# Side-chain replacements in a nanobody modelled against a MecI-family regulator

The target was a MecI-family transcriptional regulator from an Actinomycetota bacterium: MAREPVLESAVMATLWDTSVWMTPGDMQPRLPGDLALTTVGTVMSRLWRKGLLIRQKRGRAYEYRPAESREEYTAQRMSEILTAAREPSVALHRFIELLPHRDRRNLRRALEREDS

The starting nanobody, numbered sequentially like the target, was: EVQLVESGGGLVQPGGSLRLSCTTSTSISDLKIMGWYRQAPGKQRELVASIASTGYKSYADSMKGRFTISRDNARNTVFLEMNNLTTEDTAVYYCNAFKLISSDGADEYWGQGTQVTVSS

Computed backbone of the complex, before any changes:
């Protein structure tokens, strides 16, 4: 059986890479393995229920698109990891220490734009 | 438990503009995605635009450049600016929202809709 987090990640990656509306039928051949159409449909419906996809009808099936960009999704995941830390401020400080000088400079620039 | 109230619909001439509003009964920051759908008589409901809590916007291809979605967190309101309207835009416009309940699920909410009629 397919592990749902791995399959969900593959579906999201495919949708971000294609930039088009996809039904479960469109998705099925793009995924590894011999997945049943109903399995693909269930995963896409679950991603929609999580607010990661938007959808509309195409005939009798739903077609899906990401609700947000890969970068926005990544930022949200980073925020969730940070806030789940025992001491988020310490974790953030350590993360900043790991950044290359270029990325640290870009972060400073972004914070200055937020202040203005 | 989340209530969505649309306003701003009405009758407009071709080439005209309208601004739809959708006000929520809860903090808009608690809603993962909000959006606008529309349904013309005899047609399936279709996405017009969506806006994620992060501010990321998505539009149906046919709406690009004419419609703009935006939000005002302080007023718990999402807007749809509709410009250069044509008779093809005549439909009931529905506000939609998703509120995350858990890591595995969300509740979906719909407004009752507001009629937009484009007619000379």

All structures and effects on binding were predicted by computation, not measured.

## K32Y

The CDR1 replacement K32Y was strongly disfavored by the calculation. The binder's K32 had rested against target G51, formed a salt bridge with E68 and hydrogen-bonded to Q76. The mutant could not be placed reliably on the target, perhaps because tyrosine lacks the positive charge that complemented E68.

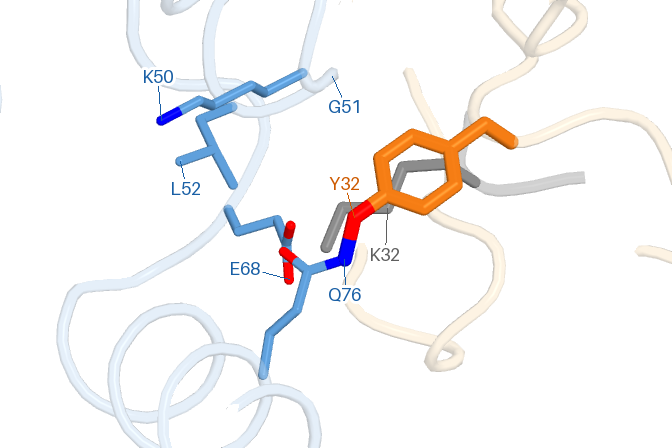
K32Y is shown near target G51, E68 and Q76, with the old side chain gray, the new one orange and target residues blue. Each close-up shows one of several predicted models, with close polar atoms joined by dashes; the text follows the consensus of the predictions, so the two can differ.

## T54R+L100W

Predicted affinity was lower for T54R+L100W. In CDR2, threonine had hydrogen-bonded to target E72 and lain against Q76, whereas arginine only packed against E72. In CDR3, leucine's contact with target K50 gave way to a tryptophan that grazed K50, Q76 and E80. Binder I33 also lost contact with target I54, and binder Y56 with target E72. The added bulk may have disturbed the fit, but neither replacement could be blamed individually.

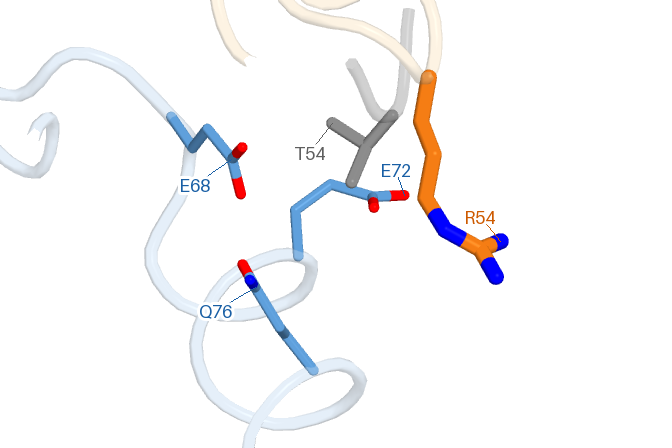
T54R is shown with target E68, E72 and Q76.

## K32T+Y56I

K32T+Y56I underperformed badly in silico and yielded no dependable binding geometry. It removed both the lysine that paired with target E68 and the CDR2 tyrosine that lay along target A67, E68, S69 and E72. Since K32Y alone had been similarly damaging, losing the lysine was a plausible cause, though isoleucine's share remained unknown.

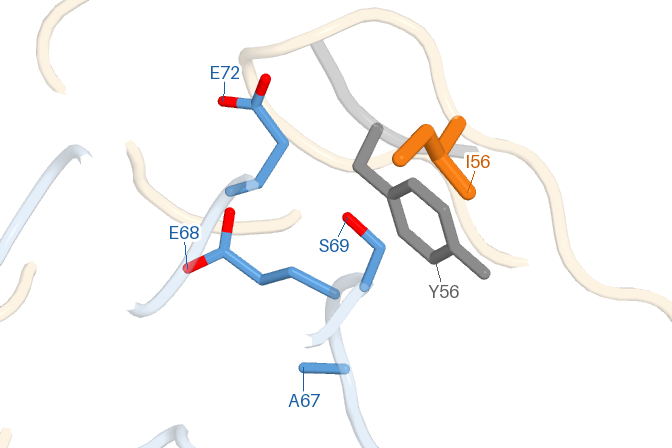
Y56I is shown with target A67, E68, S69 and E72.

## S58R

S58R, in CDR2, left predicted affinity about the same. Serine had only brushed target I54 and R65. Arginine hydrogen-bonded to the backbone of target P66, but brought its positive charge close to R65, which lost its salt bridge with binder D61. These effects may have cancelled, and the starting design remained the parent sequence.

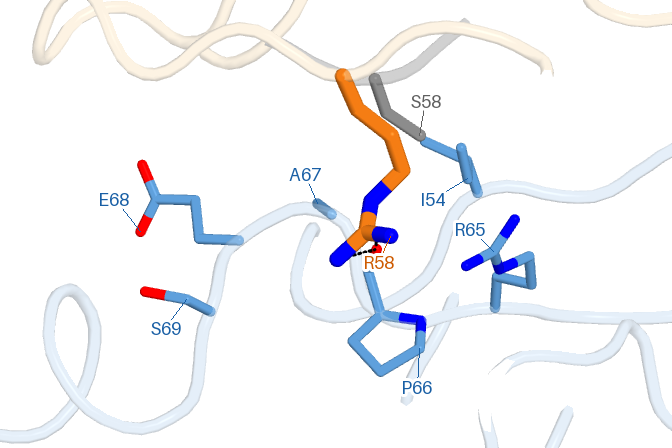
S58R is shown with target I54, R65 and P66.

## I33K

The CDR1 replacement I33K was expected to reduce affinity sharply. Isoleucine had nestled against target G51, I54 and A67, while the lysine mutant had no trustworthy placement. A charged group is costly to desolvate and probably suited this nonpolar patch poorly.

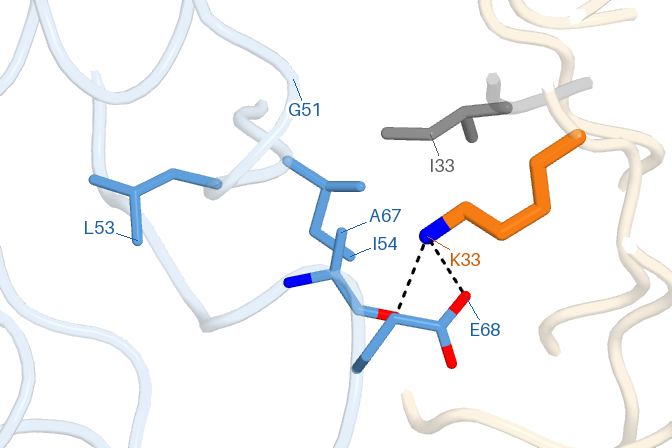
I33K is shown with target G51, I54 and A67.

## T54S

T54S was favored by the calculation and became the parent sequence. Threonine had hydrogen-bonded to target E72 and touched Q76; serine instead hydrogen-bonded to E68 and packed against E72. Removing a methyl group apparently let the hydroxyl settle differently between the two glutamates.

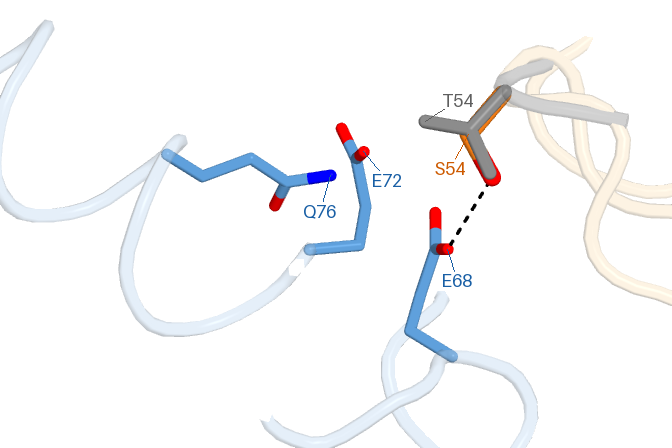
T54S is shown with target E68, E72 and Q76.

## S58V

S58V was expected to enhance affinity and was carried forward. In the parent sequence, serine made only glancing contact with target I54 and P66. Valine packed against I54, suggesting that a modestly larger side chain filled the space without the charge conflict that arginine had introduced.

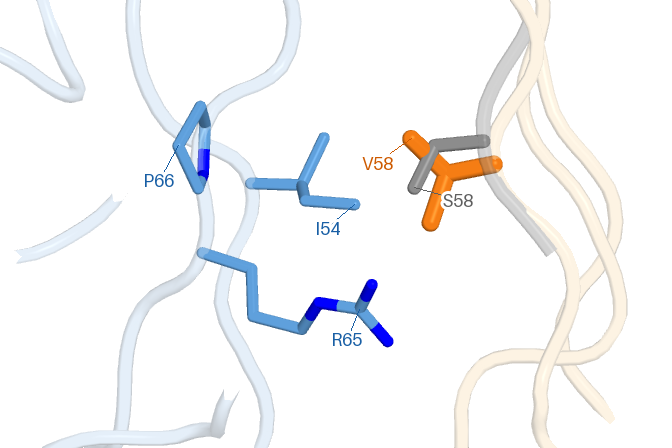
S58V is shown with target I54, R65 and P66.

## G105Q

The calculation was indifferent to G105Q in CDR3. Glycine and glutamine alike merely skimmed target R49, so the longer, neutral side chain added no evident interaction. It was not retained.

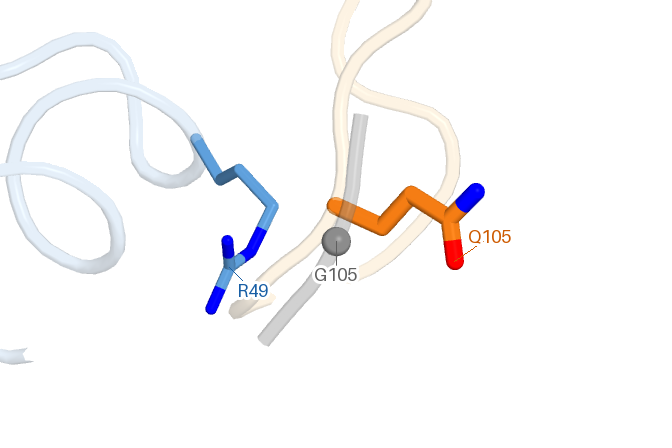
G105Q is shown with target R49.

## V58N

V58N performed about as well in silico as the parent sequence. Like valine, asparagine lay against target I54, and it added a hydrogen bond to the backbone of P66, although binder S50 lost its contact with I54. Reaching I54 with a compact side chain therefore seemed more important than being nonpolar. Valine stayed.

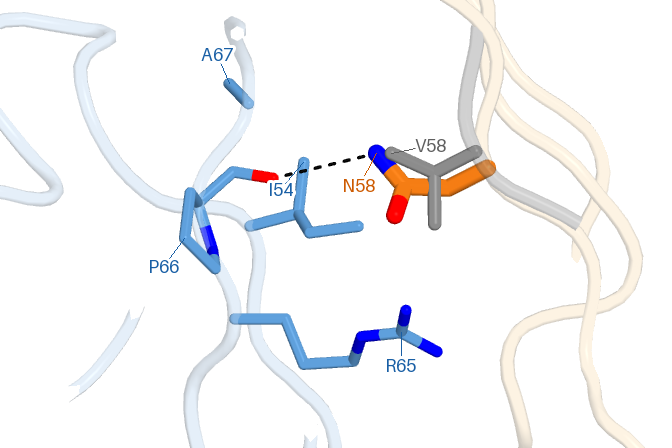
V58N is shown with target I54 and P66.

## F98L+G105D

Predicted affinity was higher with the CDR3 pair F98L+G105D, and this mutant became the parent sequence. Phenylalanine had contacted target W48, R49 and G51, while leucine kept only W48. Aspartate turned glycine's marginal contact with target R49 into a salt bridge. Charge pairing was an attractive explanation, since neutral glutamine had made no difference there, but neither replacement was tested alone.

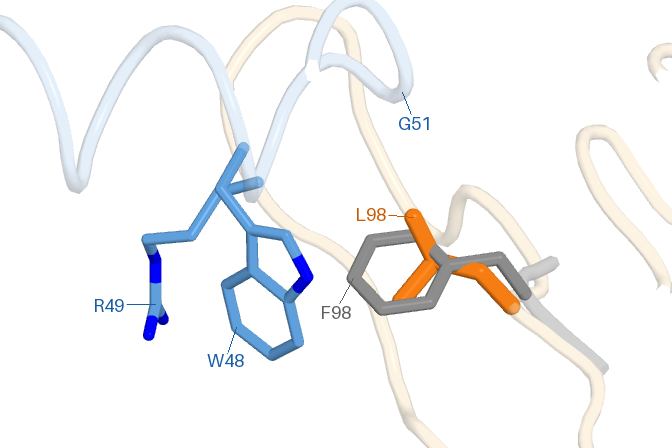
F98L is shown with target W48, R49 and G51.

## Y56S

Y56S was neutral in the calculation and was not adopted. Tyrosine had spanned target A67, E68 and S69, whereas serine touched only E68. The aromatic ring thus appeared dispensable despite its broad footprint, which further implicated K32T in the earlier K32T+Y56I result.

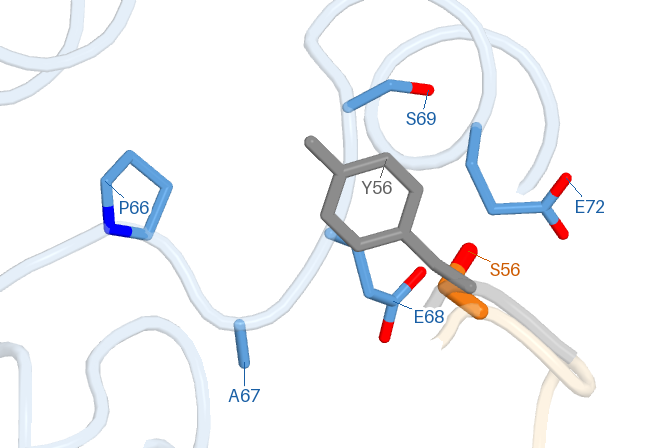
Y56S is shown with target A67, E68 and S69.

## I33L+Y59T

I33L+Y59T was expected neither to help nor to hurt, so the parent sequence stood. At binder position 33, contact shifted from target G51 and A67 to I54 and A67; unlike lysine, leucine preserved the nonpolar character. In CDR2, tyrosine had scarcely reached target R65, and threonine made no persistent contact. Binder D61 regained its salt bridge with R65, without a net predicted benefit.

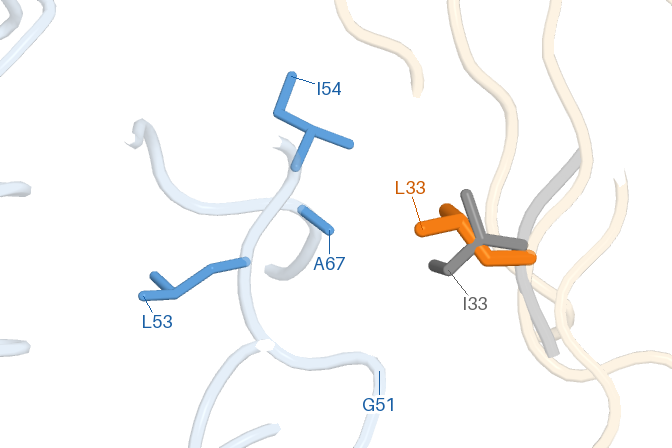
I33L is shown with target G51, I54 and A67.

## Y59K+D104F

Predicted affinity changed little with Y59K+D104F, and neither replacement was kept. Lysine, like tyrosine, stayed at the fringe of target R65. In CDR3, aspartate had packed against target K50, whereas phenylalanine only brushed R49 and K50. Binder I33 lost contact with target G51, and binder A52 with target E68. The contacts did not explain why these losses were tolerated.

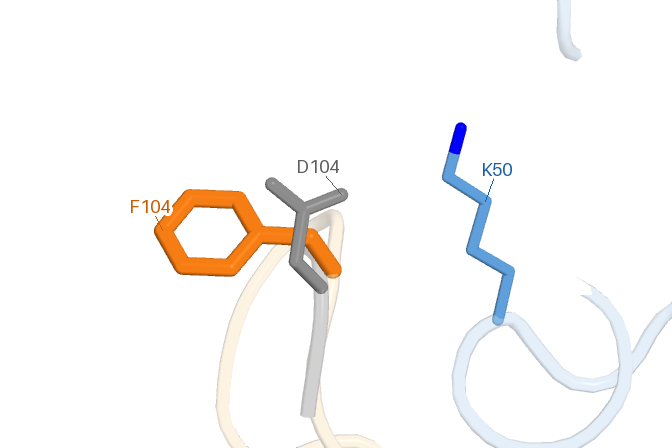
D104F is shown with target K50.

## A106G

A106G, in CDR3, matched the parent sequence in silico and was set aside. Alanine had leaned on target R49, while glycine formed a hydrogen bond with it from backbone to backbone. Binder L98 meanwhile lost contact with target W48, so the new bond may simply have offset lost packing.

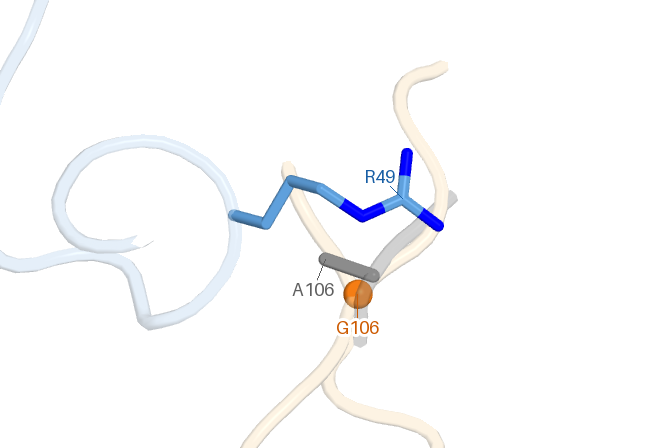
A106G is shown with target R49.

## S53R

The CDR2 replacement S53R had no appreciable effect on predicted affinity and was not carried forward. Serine had lain just within reach of target E68, yet arginine formed no lasting target contact despite its complementary charge. Elsewhere, binder D61 recovered its salt bridge with target R65, and binder A52 parted from target E68. A nearby opposite charge was evidently no guarantee of an ion pair.

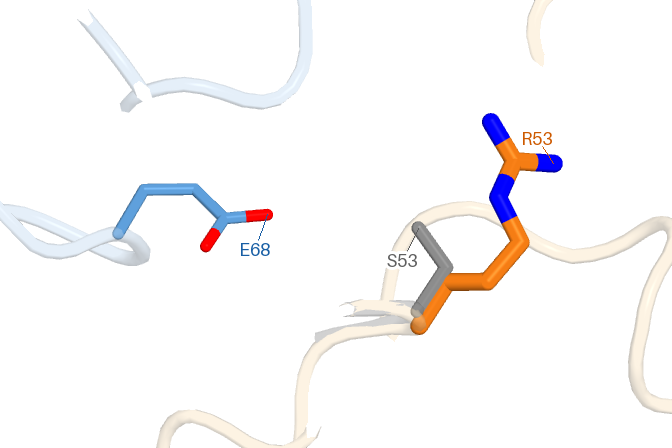
S53R is shown with target E68.

## Y56R

The calculation rated Y56R level with the parent sequence, which was retained. Arginine preserved tyrosine's packing against target E68 and S69, gave up A67 and hydrogen-bonded to the backbone of P66. Together with Y56S, this suggested a position tolerant of very different sizes and charges.

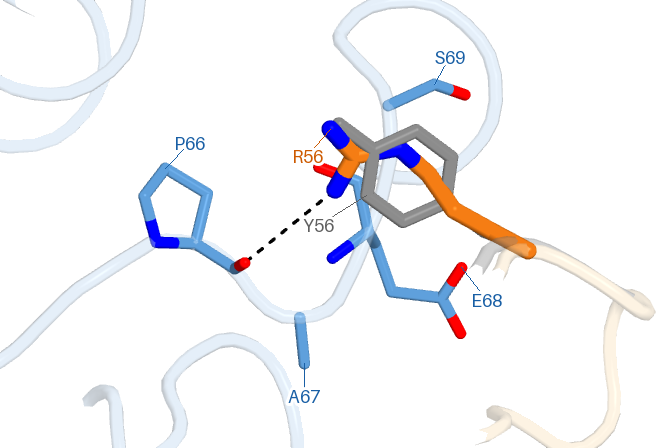
Y56R is shown with target P66, A67, E68 and S69.

## The final design

The best design carried T54S+S58V+F98L+G105D and far outperformed the starting nanobody in silico, although confidence in its modelled interface was only moderate.

Its sequence was: EVQLVESGGGLVQPGGSLRLSCTTSTSISDLKIMGWYRQAPGKQRELVASIASSGYKVYADSMKGRFTISRDNARNTVFLEMNNLTTEDTAVYYCNALKLISSDDADEYWGQGTQVTVSS

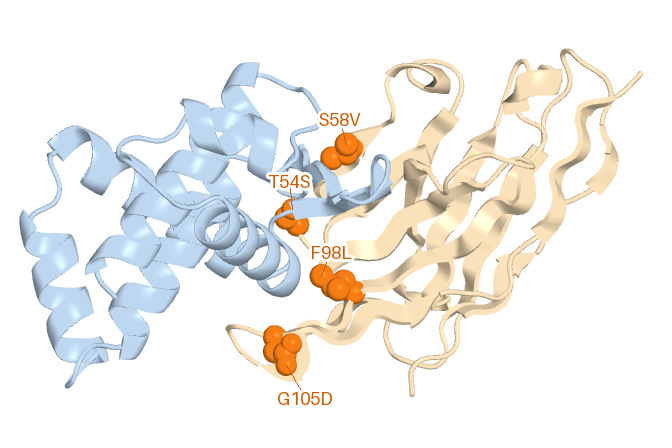
The final complex is shown with the target pale blue, the binder pale orange and side chains that differ from the start as orange spheres.

## What the predictions favored

In CDR1, the predictions favored lysine at binder position 32, paired with target E68, and an aliphatic residue at 33, against the patch around target A67. In CDR2, they favored serine at 54, beside target E68 and E72, and a compact valine or asparagine at 58, against target I54. In CDR3, leucine at 98 on target W48 and aspartate at 105 opposite target R49 were favored as a pair.

The binder's framework also contributed in the model: Y37, Q44 and L47 hydrogen-bonded to target R55, G59 and Q56, respectively. These positions were never varied, so their importance was untested. Binder positions 53, 56, 59, 104 and 106 accepted alternatives in the final background without predicted gain.

The changes to avoid, according to the calculations, were removing the binder's K32, placing lysine at 33, and combining bulky residues at 54 and 100.